# Fitting an antibody Fv to a CheY-like receiver domain

This largely helical site mixes leucines and aromatic rings with glutamates and arginines, so a binder has to cover greasy surface without stranding the charges beside it. The target was the CheY-like receiver domain of a Pseudomonadota response regulator that also has an AraC-type DNA-binding domain.

Target sequence: MASPLLLIVDDSKMARMMIAHIVRDLRPDWRLAEAANGAEALTMLEQEPPSLVSMDINMPGMSGLEVAGRIRLHYPEIRIVLCTANIQDAVRKTAEKAGVKFVAKPITPASVARMVALFEE

Starting Fv: VH: QVQLVQSGAEVKKPGSSVKVSCKASGGSFSRSLVSWVRQAPGQGLEYLGYIIPLPGTARYNQKFKGRVTITADKSTSTAYMELSSLRSEDTAVYYCARESLFEIGGDSEQYWGQGTMVTVSS VL: DVVMTQSPLSLPVTLGQPASISCRSSQSLLDDFLVLFLYWFQQRPGQSPRRLIYKVSDRDSGVPDRFSGSGSGTDFTLKISRVEAEDVGVYYCMQVRPGSTTFGQGTKLEIK

The predicted pose of the binder on its target:
């Protein structure tokens, strides 16, 4: 099996750097890629689809929820974890029916460890 | 100019297989989605499945339960649909269609092949 | 399995008048996906199908603005504001999900 490719999608460079650093420590065999917004993420999927996606919900332009829905239409096997500070129950239920998981912000070693555990379930 | 050209009409016996080709010219084959749709004479459209040539992932309508196989050859920009265990009700025109993977930016185009008639004579 | 039901199945229209085609899904499309993947197609006599609308309401390139799509949940509509002779054909809705892409039965639009 090839090493997993994790795509980290967040408009904050600091958030991407923190996630990447912690993931490298936890899973040094994983390949990492970054995108600063939803359109960039989808363009990168056209070039090389990842197996794993970490996605911030609140981004300018396309929200992480919209990006997740577009990815899952054609790549239902891609595992997606959304990062959120707060999410309404109705939106959470819809996303969970679509097979999308959530991790709470702020980004910490504990929250990234939870993210990694969700990717491996 | 994107163009899709399909292989010619076929007459098959029940229980056999058919493989229809769809050759693409123009545009990026590897970063597209190729769908297969059929239409029995006088009937509506029925979706078979699709392939994303890179990385070669195919998805199928569950109705066909492993009778359909969709593949792609990136070096020739050609997609293939093979339908096995043919029955008389598989008689239809088979179409391929090509489009971008994601409808980003509002500009979206879909292109269709000319159709391939497959006749399964009982 | 999601069944798409179109109404009417036959639609005779006077040139220049509006036309409306309904498409209803057997289950809410939003419940299974975060984005509604509902499409409309046109098939003119003797031709391959052509996509008109993607994501419920977005027009494909080159589709005239007299075509519009709308709807949510289970109920979706394609409207033609002023029917032209070239609009004759059969119109299909289609829903998309992994492993379950289904068309409606089609609506035949004719000029009377």
């Amino acid at each position: 099996m090839a090493s997993p490719l994790l795509l980290i999608v967040d408009d904050s460079k600091m958030a991407r750097m923190m996630i990447a650093h912690i993931v490298r420590d936890l899973r040094p065999d994983w390949r990492l890629a970054e995108a600063a917004n939803g359109a960039e993420a989808l363009t990168m999927l056209e070039q090389e689809p990842p197996s794993l996606v970490s996605m911030d919900i609140n981004m300018p332009g396309m929200s992480g929820l919209e990006v997740a829905g577009r990815i899952r239409l054609h790549y239902p096997e891609i595992r997606i974890v959304l990062c959120t500070a707060n999410i309404q129950d109705a939106v959470r239920k819809t996303a969970e029916k679509a097979g999308v998981k959530f991790v709470a912000k702020p980004i910490t070693p504990a929250s990234v460890a939870r993210m990694v555990a969700l990717f491996e379930e | 100019q994107v163009q899709l050209v399909q292989s010619g009409a076929e007459v098959k016996k029940p229980g056999s297989s058919v493989k229809v080709s769809c050759k693409a010219s123009g545009g990026s084959f590897s970063r597209s989605l190729v769908s297969w749709v059929r239409q029995a004479p006088g009937q509506g459209l029925e979706y078979l499945g699709y392939i994303i040539p890179l990385p070669g992932t195919a998805r199928y309508n569950q109705k066909f339960k492993g009778r359909v196989t969709i593949t792609a050859d990136k070096s020739t920009s050609t997609a293939y649909m093979e339908l096995s265990s043919l029955r008389s009700e598989d008689t239809a025109v088979y179409y391929c269609a090509r489009e971008s993977l994601f409808e980003i930016g509002g500009d979206s185009e879909q292109y269709w092949g000319q159709g391939t008639m497959v006749t399964v004579s009982s | 399995d999601v069944v798409m039901t179109q109404s009417p199945l036959s639609l005779p229209v006077t040139l220049g008048q509006p036309a409306s085609i309904s498409c209803r899904s057997s289950q809410s499309l939003l419940d299974d996906f975060l984005v509604l993947f509902l499409y409309w197609f046109q098939q003119r006599p003797g031709q391959s199908p052509r996509r008109l609308i993607y994501k419920v309401s977005d027009r494909d390139s080159g589709v005239p603005d007299r075509f519009s799509g709308s709807g949510s949940g289970t109920d979706f509509t394609l409207k033609i504001s002023r029917v032209e002779a070239e609009d004759v054909g059969v119109y299909y809705c289609m829903q998309v999900r992994p492993g379950s892409t289904t068309f409606g039965q089609g609506t035949k639009l004719e000029i009377k």

All structures and binding effects here were computed, not measured. Binder residues carry H: or L: for the heavy or light chain and are numbered sequentially along each; target residues have no prefix.

## H:Phe102 to Asp and L:Val96 to Tyr

In a word, the prediction for this mutant was worse, and by a long way. H:Phe102 had lain against Leu42, Leu45, Glu46, Arg70 and Tyr75, and L:Val96 against Leu73. The mutant could not be placed reliably. A carboxylate probably suited that partly greasy pocket badly, though the bulky tyrosine may also have hurt.

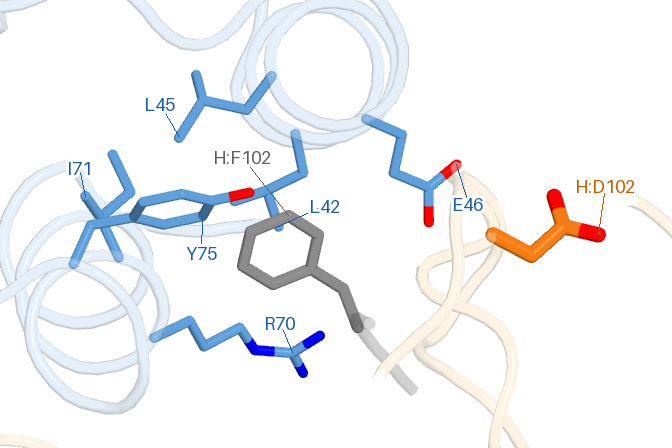
H:Phe102 to Asp, overlaid on the earlier pose, with the old side chain gray, the new one orange and target residues including Leu42, Leu45 and Tyr75 blue. Each close-up shows one of several predicted models, with close polar atoms joined by dashes; some don't hold up in repeat predictions, and the text doesn't count them.

## H:Ser100 to Arg

This mutant was a keeper, predicted to bind better, and became the working design. Serine had made no lasting contact, whereas arginine reached Glu46 and formed a salt bridge, the likely source of the gain. H:Arg59 also picked up a hydrogen bond to the His74 backbone.

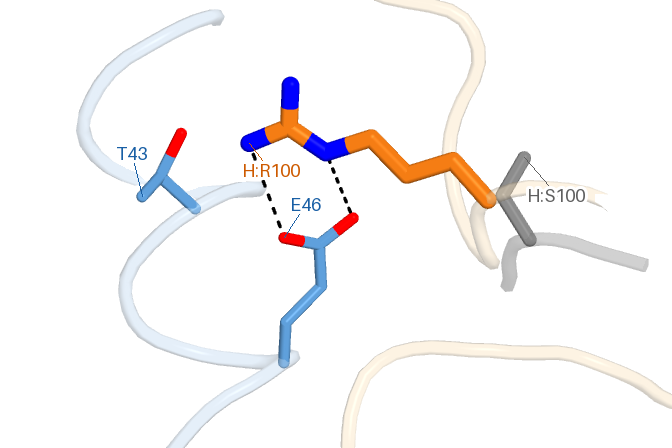
H:Ser100 to Arg, beside Thr43 and Glu46.

## H:Leu33 to Asn

The binder's predicted hold was essentially unchanged, so leucine stayed. It had rested on His74, which asparagine only grazed. New His74 contacts from H:Phe102 and the H:Leu101 backbone may have compensated.

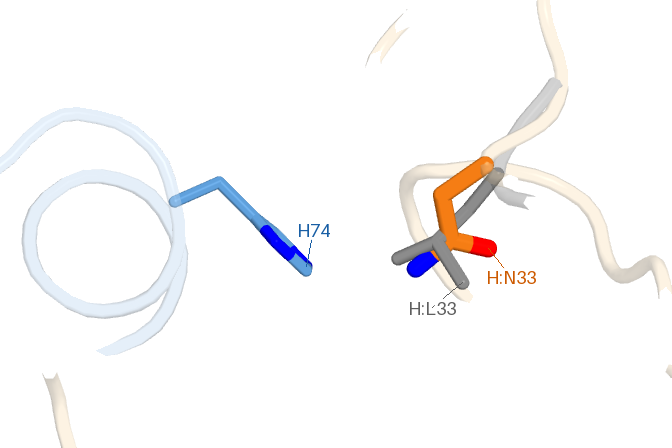
H:Leu33 to Asn, beside His74.

## H:Pro55 to Thr

Against the working design, this mutant was predicted to bind tighter and was carried forward. Proline had scarcely reached Pro49; threonine settled against both Pro49 and Tyr75, and neighbouring H:Leu54 met Glu46. Removing the proline ring may have let the loop sit closer.

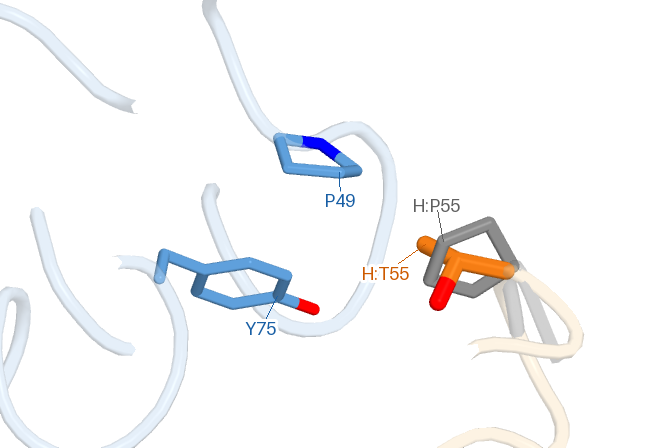
H:Pro55 to Thr, beside Pro49 and Tyr75.

## H:Phe102 to Asp and L:Lys55 to Gln

The short verdict on predicted binding was far worse. H:Phe102 had filled its pocket, now including Ile71, with its backbone hydrogen-bonded to Glu46. L:Lys55 had formed a salt bridge with Glu66, although it sat near the like-charged Arg70. No dependable pose emerged. The recurring aspartate was the obvious suspect, but losing the lysine's charge could have contributed.

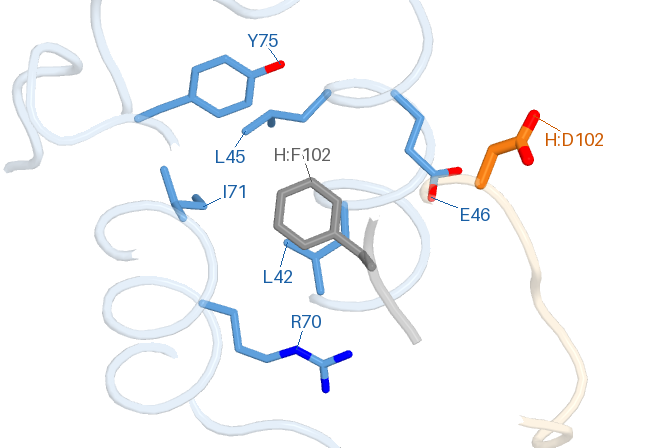
H:Phe102 to Asp, overlaid on the earlier pose among Leu42, Leu45, Ile71 and Tyr75.

## H:Arg59 to Thr and H:Phe102 to Leu

This pair was one to drop, with far weaker predicted binding. H:Arg59 had paired with Glu77, leaned on Pro76 and hydrogen-bonded to the His74 backbone. The mutant's placement was uncertain. Leucine is greasy but may have been too small to replace the ring, or the missing arginine may have done the damage.

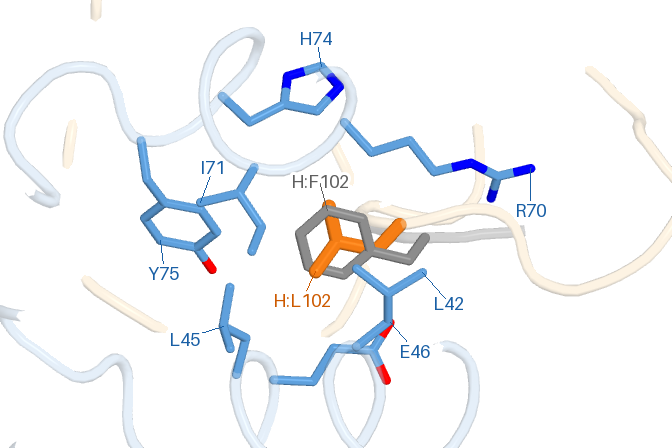
H:Phe102 to Leu, among Leu42, Leu45, Arg70 and Tyr75.

## H:Leu54 to Pro and L:Val35 to Asn

Here the modelled hold was stronger, and both mutations entered the working design. Asparagine kept valine's contact with Glu66 and added a hydrogen bond to its backbone. Proline gave up leucine's contacts with Glu46 and Gln47, and some heavy-chain packing around His74 and Tyr75 disappeared. The new hydrogen bond plausibly outweighed those losses, though this mutant could not separate the effects.

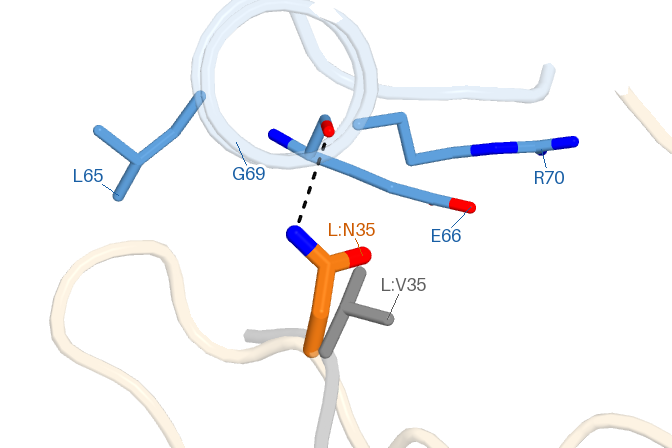
L:Val35 to Asn, beside Leu65, Glu66, Gly69 and Arg70.

## L:Leu36 to Gln

Mutant and working design were predicted to bind about equally, and leucine was retained. Neither side chain engaged the target steadily. Elsewhere, salt bridges appeared from H:Arg31 to Glu46 and from L:Asp32 to Arg72, while L:Asn35 let go of Glu66, perhaps an even trade.

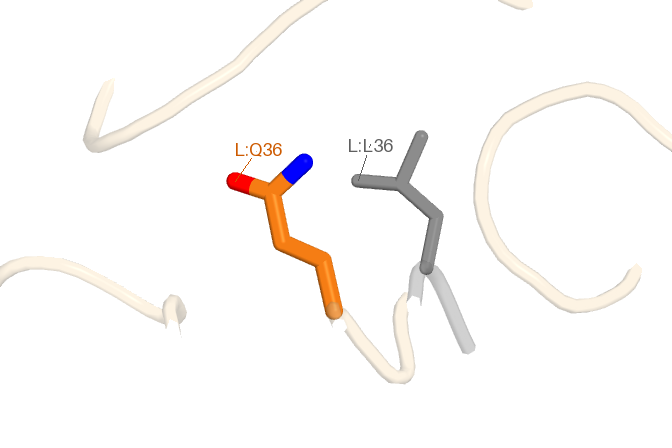
L:Leu36 to Gln, with no target residue near enough to draw.

## H:Arg100 to Pro and L:Asn35 to Gly

One word covered the prediction: worse. Neither replacement held on to the target, so the salt bridge to Glu46 and the hydrogen bond to the Glu66 backbone both went. H:Arg31 paired with Glu46 instead, apparently without making up the difference. Proline and glycine may also have altered their loops.

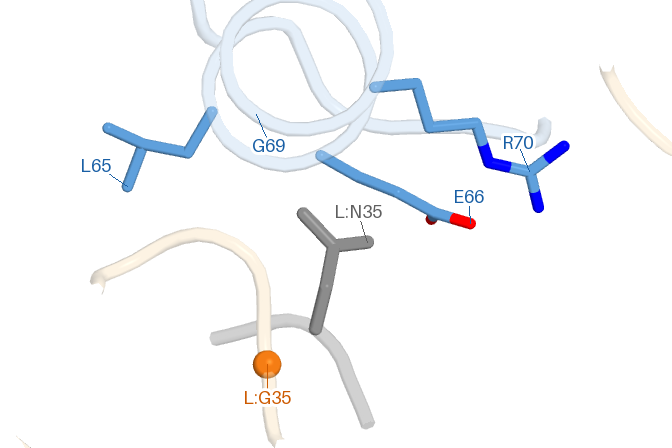
L:Asn35 to Gly, beside Leu65, Glu66, Gly69 and Arg70.

## H:Pro54 to Leu

Restoring leucine brought no real gain or loss in predicted binding, so the working design kept proline. Proline had no stable contact, and leucine merely brushed the stretch from Leu45 to Pro49. This suggested that L:Asn35 had driven the earlier paired gain.

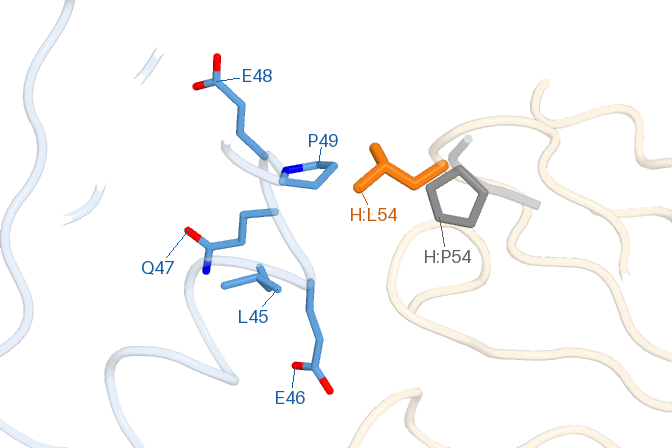
H:Pro54 to Leu, alongside Leu45 through Pro49.

## H:Pro54 to Leu and L:Leu34 to Gly

The binder's computed grip tightened, and both mutations were adopted. H:Leu54 now rested on Glu46 and Gln47, while glycine surrendered the light-chain leucine's contact with Leu65. Heavy-chain packing shifted, with H:Leu101 and H:Phe102 regaining Tyr75. Since H:Leu54 alone had been neutral, glycine appeared to make the difference, perhaps by letting its loop relax.

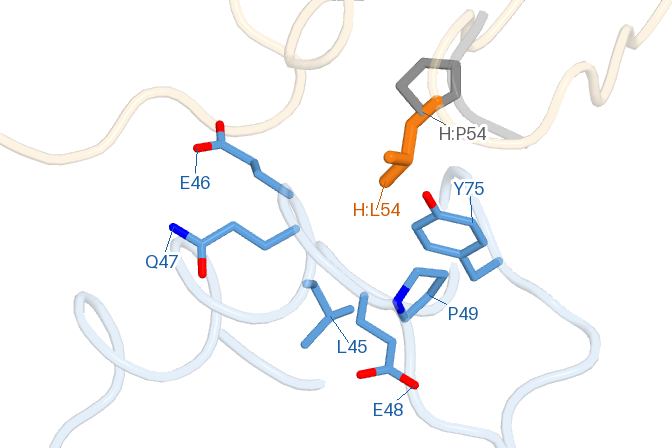
H:Pro54 to Leu, near Glu46, Gln47, Pro49 and Tyr75.

## H:Arg100 to Ser

Compared with the working design, this reversion was predicted to bind more weakly, so arginine stayed. Serine made no steady contact, the Glu46 salt bridge vanished, and H:Phe102 lost Ile71. The position had now been tested alone in both directions, and both favored arginine.

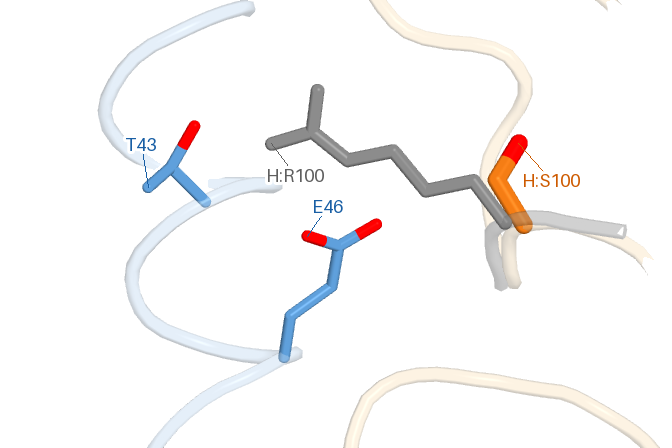
H:Arg100 to Ser, beside Thr43 and Glu46.

## H:Ile52 to Tyr and L:Phe37 to Tyr

Put briefly, predicted binding was worse. H:Tyr52 kept isoleucine's Tyr75 contact and hydrogen-bonded to the Glu46 backbone. L:Tyr37 still lay against Gly69 and Leu73, but traded packing on Arg70 for hydrogen bonds to the Gly69 and Arg70 backbones. H:Phe102 slipped off Ile71. The new bonds may not have repaid the cost of accommodating larger groups and stripping water from their hydroxyls.

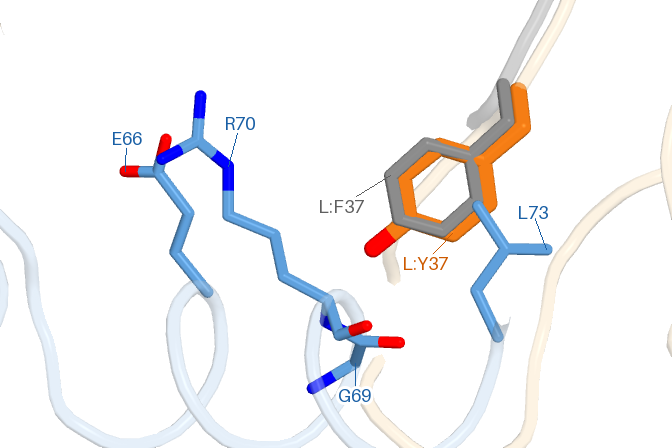
L:Phe37 to Tyr, beside Glu66, Gly69, Arg70 and Leu73.

## L:Asn35 to His and L:Arg97 to Tyr

This mutant was discarded, as it was predicted to bind far worse. Histidine preserved asparagine's hydrogen bond to the Leu65 backbone, added one to the Glu66 backbone and pressed against both residues. L:Tyr97, like the arginine, only skimmed Leu73. H:Phe102 again lost Ile71, but the contacts did not explain so large a fall.

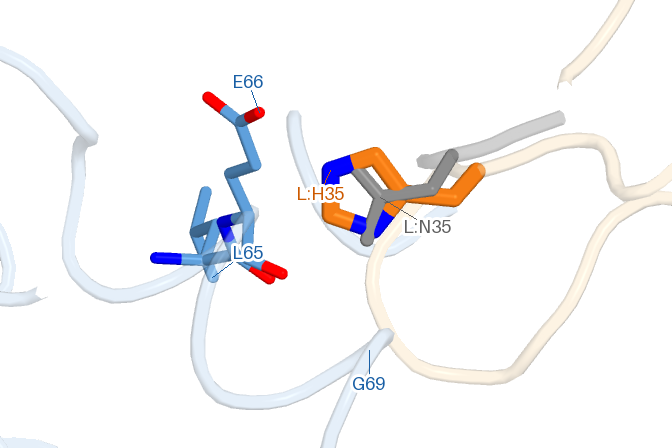
L:Asn35 to His, beside Leu65, Glu66 and Gly69.

## L:Asp31 to Thr and L:Pro98 to Leu

The predicted hold was much weaker, and the working design stood. L:Asp31 had hardly touched Gly69, while L:Pro98 had sat against Leu73. The mutant gave no trustworthy pose. Either original residue may have helped shape its loop.

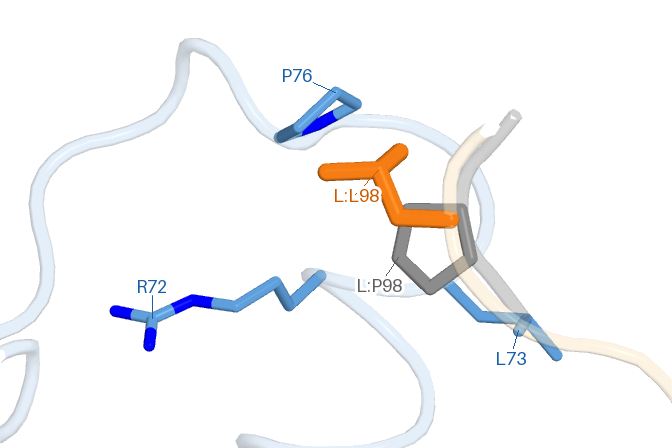
L:Pro98 to Leu, overlaid on the earlier pose near Arg72, Leu73 and Pro76.

## What this target wants from a binder

The best design overall: VH: QVQLVQSGAEVKKPGSSVKVSCKASGGSFSRSLVSWVRQAPGQGLEYLGYIIPLTGTARYNQKFKGRVTITADKSTSTAYMELSSLRSEDTAVYYCARERLFEIGGDSEQYWGQGTMVTVSS VL: DVVMTQSPLSLPVTLGQPASISCRSSQSLLDDFGNLFLYWFQQRPGQSPRRLIYKVSDRDSGVPDRFSGSGSGTDFTLKISRVEAEDVGVYYCMQVRPGSTTFGQGTKLEIK

It differed from the start by H:Pro55 to Thr, H:Ser100 to Arg, L:Leu34 to Gly and L:Val35 to Asn. It was predicted to bind far better, through a confidently modelled interface.

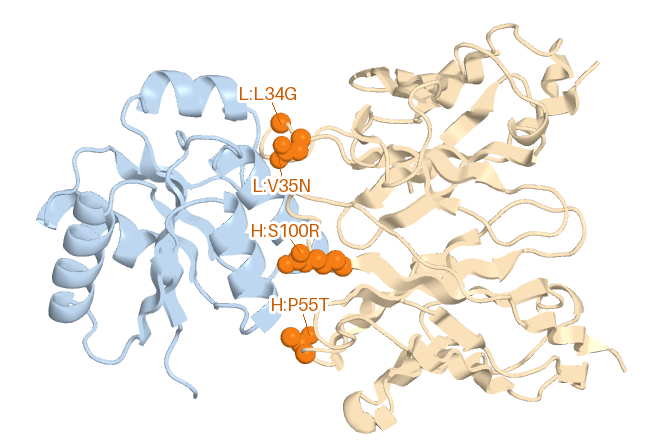
The whole final complex, with the target pale blue, the binder pale orange and the changed side chains as orange spheres.

The predictions favored a hydrophobic centre, with H:Phe102 among Leu42, Leu45, Ile71 and Tyr75, and with L:Phe37, L:Val96 and L:Pro98 around Leu73. L:Phe33, never varied, extended that cover toward Leu65 and Leu82. Around this centre they favored a long cation at H:100 for Glu46, threonine at H:55 against Pro49, a small amide at L:35 for the target backbone, and glycine at L:34. Salt bridges from H:Arg59 to Glu77 and from L:Lys55 to Glu66 were retained, while H:33, H:54 and L:36 tolerated the substitutions tried.

The clearest thing to avoid was losing H:Arg100. On the evidence of paired mutations only, the predictions also disfavored replacing the H:Phe102 ring, disturbing the light-chain loops near Leu73, and installing larger polar rings, even where these added hydrogen bonds.